A binder for the flagellar hook-basal body protein FliE, here from the Terrabacteria group, faces a problem of fit. The site is largely helical and oily, with leucine, isoleucine, valine and phenylalanine side chains set among lysines and glutamates. A partner has to cover the nonpolar surface while accommodating the charges beside it.

The target sequence: MKINALPILQSNNHSLKTENENQNINFQDVFKETIEKVNGLQMEANQKSIDFALGGINAPDIHEVMISMEKASLALNLTIEIRNKLVEAYQEIMRMQV

The starting binder, a minibinder of 88 residues: MNKRKKIRILTIFLRILEDIADHKKKNPYISEIVELLAKLVLQVIIDFLQRKDRKARRIARELRKEADKNKGVEDYVDALRDAIEDLA

All structures and binding changes here are computed, and none has been confirmed by experiment. Each candidate is compared with its parent, the best design up to that point. The edits come in pairs, so an outcome belongs to both.

## Candidate 1: positions 15 and 40

R15N with L40Y is predicted to be neutral, and the parent stays. Binder R15, on helix 1, only grazes target E92, so asparagine gives up little. On helix 2, L40 lies against target F27, V30 and F31. Tyrosine keeps both aromatic neighbours and trades V30 for L86.

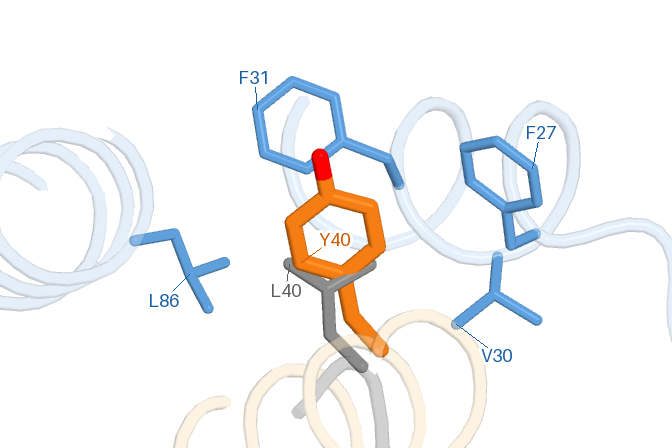
L40Y beside target F27, V30, F31 and L86, with the old side chain gray, the new one orange and the target's residues blue. Here and below, any dashes link polar atoms that lie close in one sampled model; some don't hold up in repeat predictions, and the text doesn't count them.

## Candidate 2: positions 9 and 32

With I9F and E32Q, predicted binding is about the same, and neither edit is kept. Binder I9 touches target I93, M96 and V98, while phenylalanine reaches only I93. Glutamine at 32 gives up the salt bridge to target K37. Binder F13 picks up target A89, which may offset these losses.

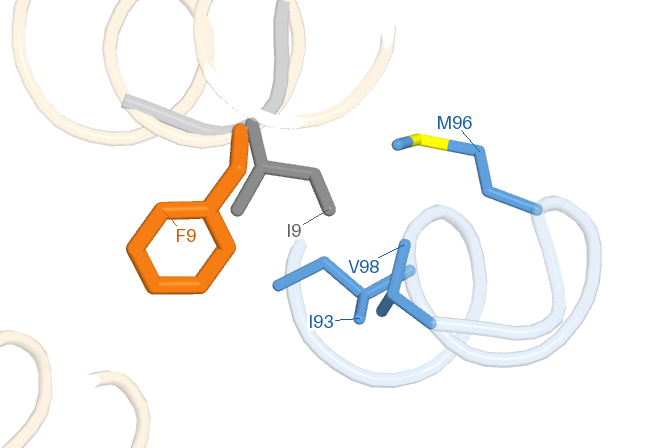
I9F with target I93, M96 and V98.

## Candidate 3: positions 8 and 37

R8Q plus L37F is also predicted to be neutral, so the parent stands. Glutamine at 8 loses the salt bridge to target E92 but still rests on M96. Binder L37, on helix 2, sits among target T34, L78, T79 and I82. Phenylalanine keeps these and adds V38, though helix 1 loses some packing.

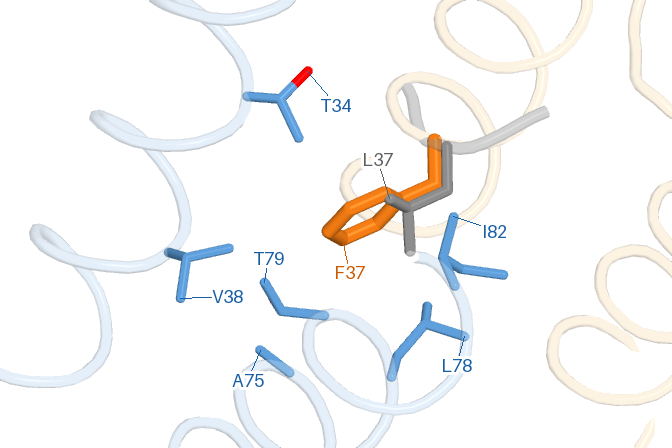
L37F among target T34, V38, L78, T79 and I82.

## Candidate 4: positions 8 and 40

R8K and L40A are predicted to stabilize the complex, and this becomes the parent. Lysine keeps target M96 without the E92 salt bridge. Alanine at 40 retains only target V30, while binder L37 gains target F31 and binder V44 shifts from target F27 to V30. A smaller side chain may let helix 2 settle differently.

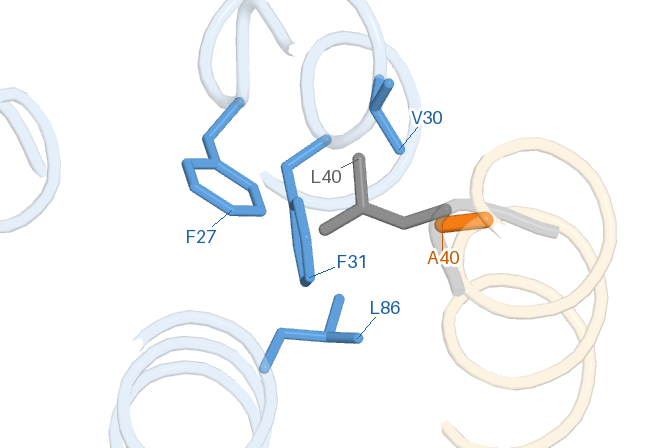
L40A near target F27, V30, F31 and L86.

## Candidate 5: positions 29 and 41

Adding Y29Q and V41T gives what is expected to be a stronger binder, and both carry forward. In the loop after helix 1, Y29 only brushes target K71, and glutamine brushes K71 and L74. Threonine at 41, shaped much like valine, still meets target L86. Binder I30 gains target A75, but the contacts offer little explanation.

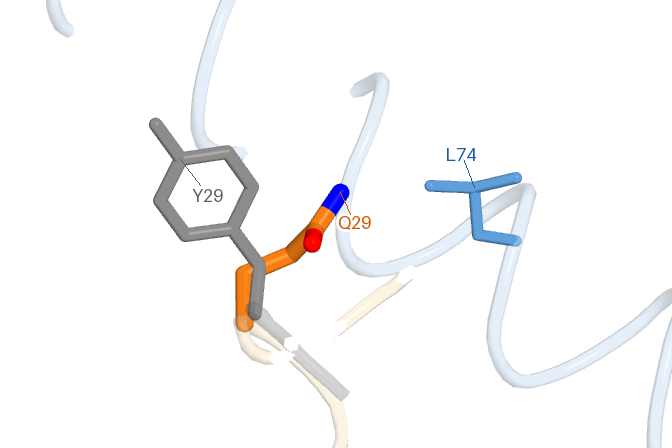
Y29Q next to target L74.

## Candidate 6: positions 12 and 37

I12F with L37A is predicted to bind worse and is dropped. Phenylalanine at 12 keeps target E92 and exchanges A89 for I93. Alanine at 37 holds only target I82, where leucine also reached F31, T34, L78 and T79. Underfilling this pocket is a plausible cause, despite new hydrogen bonds elsewhere.

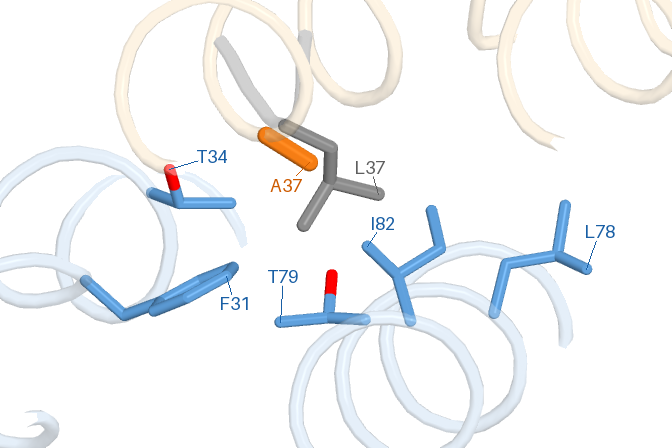
L37A with target F31, T34, L78, T79 and I82.

## Candidate 7: positions 44 and 68

V44A and D68N are predicted to be beneficial, making this the new parent. Binder V44 touches target F27, V30 and L86, and alanine keeps just F27. Around it, binder K39, A40 and Q43 gain target V30, F27 and I25 respectively, suggesting that helix 2 fits more closely. Position 68, on helix 3, has no lasting contact either way.

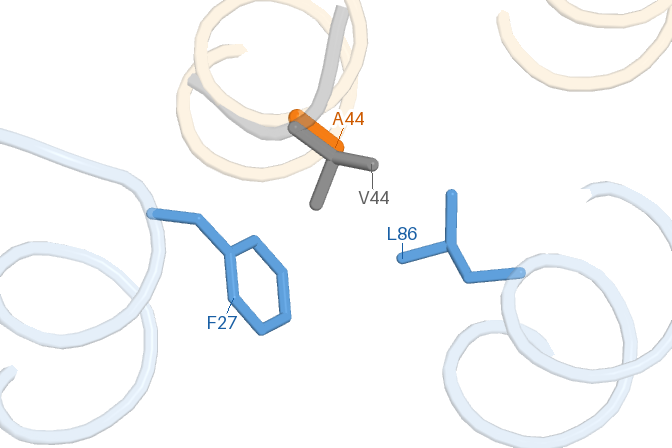
V44A near target F27 and L86, with the old binder laid onto the new pose.

## Candidate 8: positions 29 and 43

Q29E with Q43L leaves predicted binding about level, and is not retained. Position 29 stays at the fringe of the site. Leucine at 43 keeps glutamine's contacts with target I25, N26 and F27 and adds V30, but binder D47 loses its hold on target N26 and the F27 backbone.

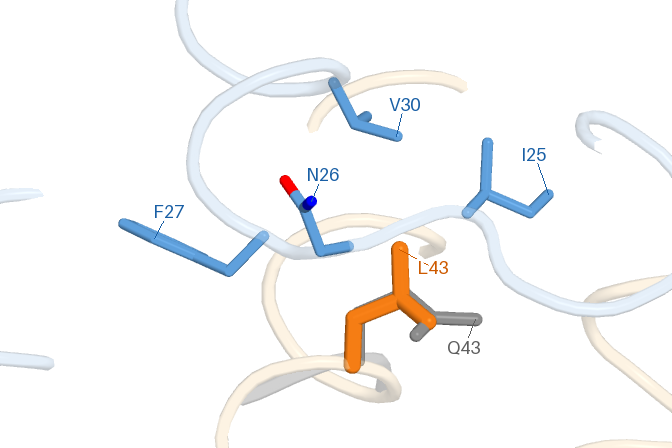
Q43L against target I25, N26, F27 and V30.

## Candidate 9: positions 19 and 34

D19N and V34A are predicted to be neutral, leaving the parent in place. Binder D19 forms a salt bridge with target K85 but lies near the like-charged E81. Asparagine replaces both interactions with a hydrogen bond to E81, perhaps an even trade. Either residue at 34 hardly reaches target L78.

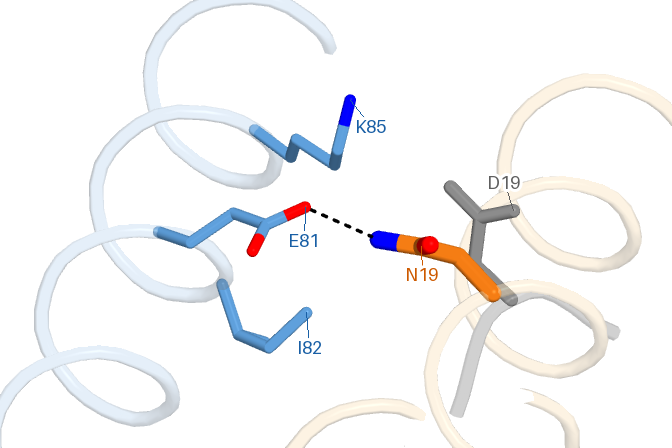
D19N with target E81, I82 and K85.

## Candidate 10: positions 51 and 64

R51E plus R64Q makes little predicted difference and is set aside. Position 51 stays clear of the target. On helix 3, R64 touches target N24 and hydrogen bonds to the I25 backbone. Glutamine does neither, so this link appears dispensable.

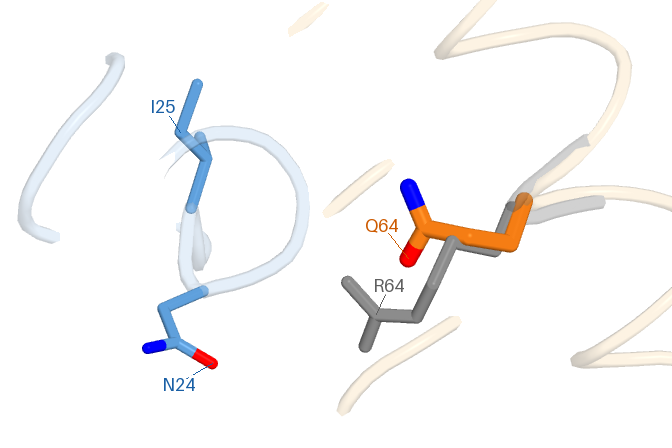
R64Q near target N24 and I25.

## Candidate 11: positions 30 and 37

I30V with L37R is predicted to destabilize the complex severely, and is discarded. Valine at 30 preserves the contacts with target K71, L74 and A75. Arginine at 37 loses target L78 and brings a charge into a largely nonpolar pocket, probably at a high cost. The start of the binder also lets go of target V98.

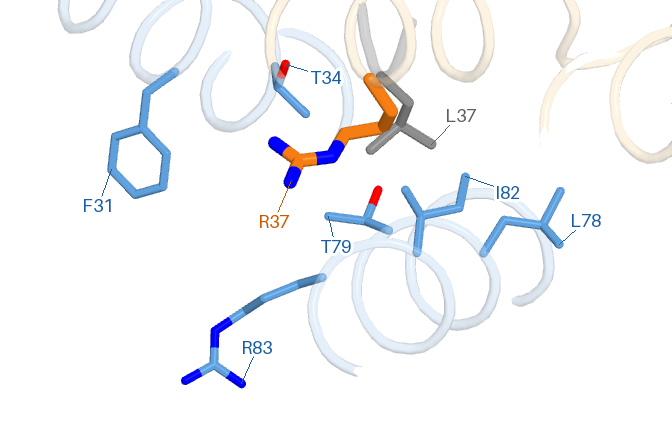
L37R among target F31, T34, L78, T79, I82 and R83.

## Candidate 12: positions 23 and 44

H23G and A44E are expected to make a much weaker binder, so the parent remains. Glycine at 23 loses target L78 and may loosen helix 1. Glutamate at 44 reaches beyond target F27 to I8 and Y90, hydrogen bonding to Y90. That bond may not repay the cost of placing a carboxylate among oily groups.

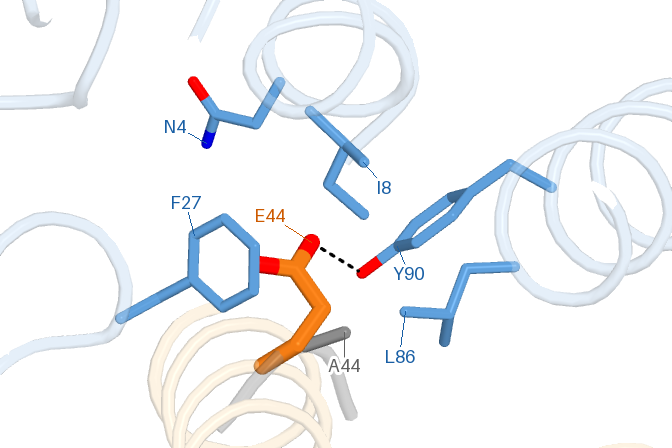
A44E with target I8, F27, L86 and Y90.

## Candidate 13: positions 43 and 51

Q43N with R51K is predicted to be neutral and goes no further. The shorter amide at 43 keeps target N26 and F27 but no longer reaches I25. Lysine at 51, like arginine, makes no stable contact.

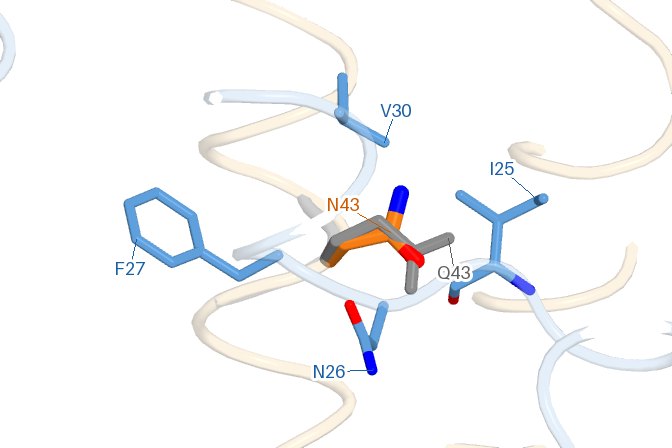
Q43N beside target I25, N26, F27 and V30.

## Candidate 14: positions 40 and 48

A40I and F48V are predicted to be deleterious and are not kept. Isoleucine at 40 adds target F31 to F27 and V30, yet binder I33 loses target V38 and L41, hinting that helix 2 shifts. Valine at 48 keeps target I93 and gains Y90, but lacks phenylalanine's contact with V98. Either edit could be responsible.

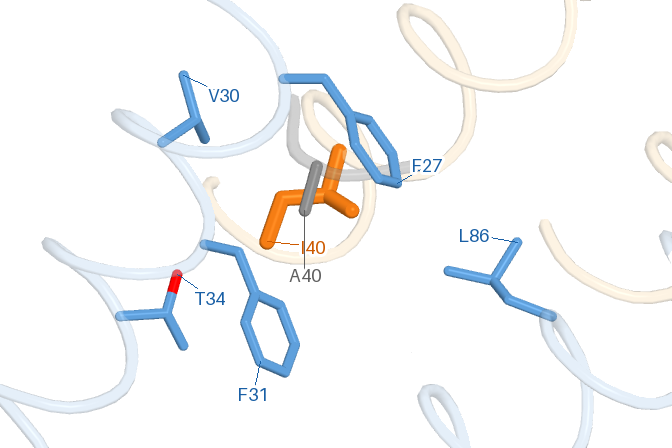
A40I with target F27, V30, F31, T34 and L86.

## Candidate 15: positions 8 and 39

K8R plus K39M is predicted to bind about as well as the parent, which stays. Arginine restores the salt bridge to target E92 with no evident reward, perhaps because water competes for both charges. Methionine at 39 rests on target V30, as lysine does.

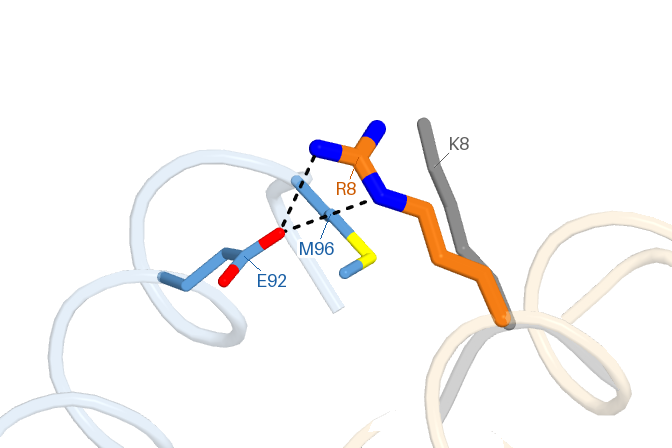
K8R with target E92 and M96.

## Candidate 16: positions 27 and 43

N27L with Q43F has a neutral predicted effect and is left behind. Leucine in the binder's loop firms up a glancing contact with target L74, and phenylalanine at 43 adds target V30. Extra nonpolar surface at these edges seems to buy little.

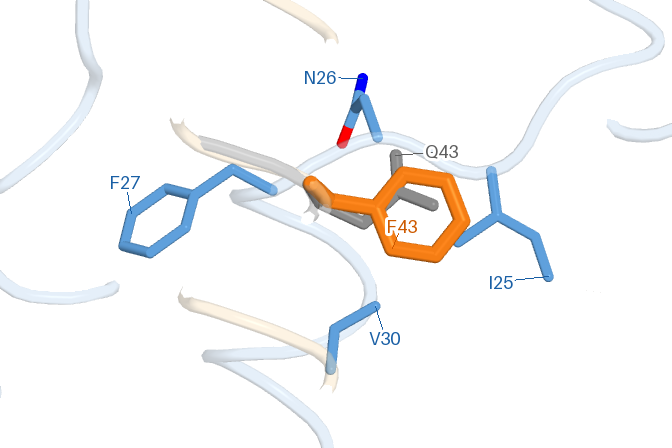
Q43F against target I25, N26, F27 and V30.

## Candidate 17: positions 23 and 64

For H23N and R64Q, predicted binding is essentially unchanged, and so is the parent. Asparagine at 23 still lies on target L78, so the histidine ring appears unnecessary. Glutamine at 64 again loses target N24 and I25.

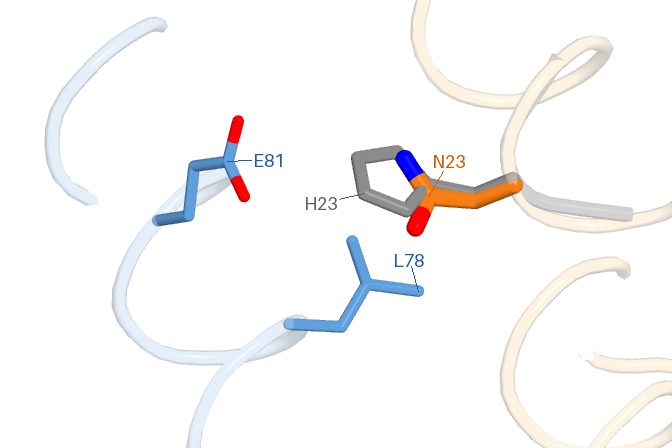
H23N near target L78 and E81.

## Candidate 18: positions 27 and 40

N27H with A40Y is predicted to bind far worse, and is rejected. Histidine at 27 leans on target L74, as leucine did. Tyrosine at 40 adds target F31 and L86, while binder K39 loses target V30 and helix 1 loses contacts with target V98. Tyrosine was tolerated in candidate 1, so any crowding probably reflects a fit that has since developed around alanine.

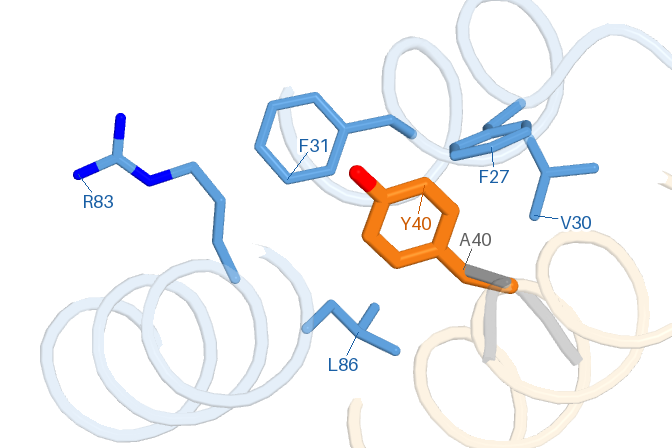
A40Y among target F27, V30, F31, R83 and L86.

## Candidate 19: positions 5 and 48

K5E and F48T are expected to yield a weaker binder, and the parent is retained. Glutamate at 5 touches target M96 and V98 but lacks lysine's hydrogen bond to the M96 backbone. Threonine at 48 keeps target I93 and loses V98. As in candidate 14, a smaller residue here may cover the patch less well.

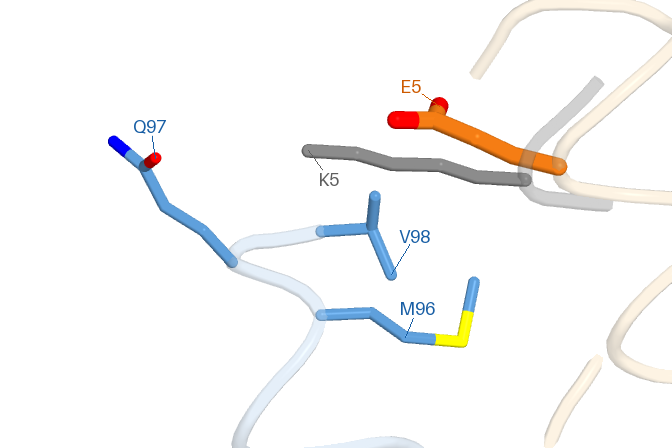
K5E with target M96, Q97 and V98.

## What this target wants

The best design is candidate 7, which carries R8K, Y29Q, L40A, V41T, V44A and D68N and is predicted to bind far better than the start, with a confidently modelled interface.

Its sequence: MNKRKKIKILTIFLRILEDIADHKKKNPQISEIVELLAKATLQAIIDFLQRKDRKARRIARELRKEANKNKGVEDYVDALRDAIEDLA

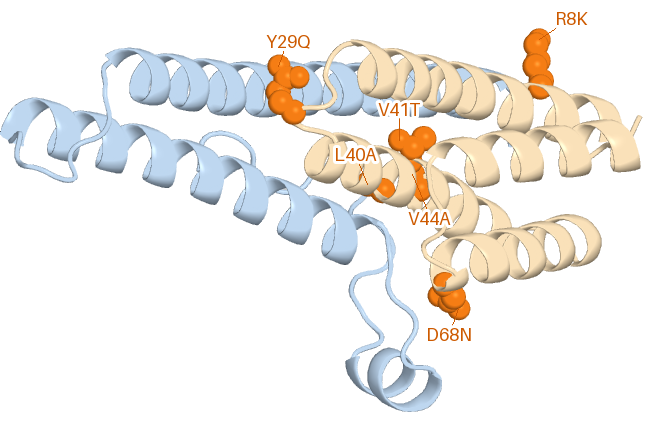
The final complex, with the target pale blue, the binder pale orange and side chains that differ from the start as orange spheres.

The predictions favor a nonpolar core. On binder helix 1, I9, I12, F13, I16 and I20 cover the target from I82 to V98. Binder I30, I33 and L36 extend the interface, and position 37 suits a sizeable hydrophobe, leucine or phenylalanine, against target T34, L78, T79 and I82. Phenylalanine is favored at binder 48, beside target I93 and V98.

Facing target F27 and V30, the predictions favor alanine at binder 40 and 44. Binder 8, 19, 32, 43, 51 and 64 tolerate substitution, and the salt bridges tested seem to matter little. Though all these inferences rest on paired edits, the predictions argue against charge at 37 or 44, shrinking 37 or 48, and adding bulk at 40 once both alanines are in place.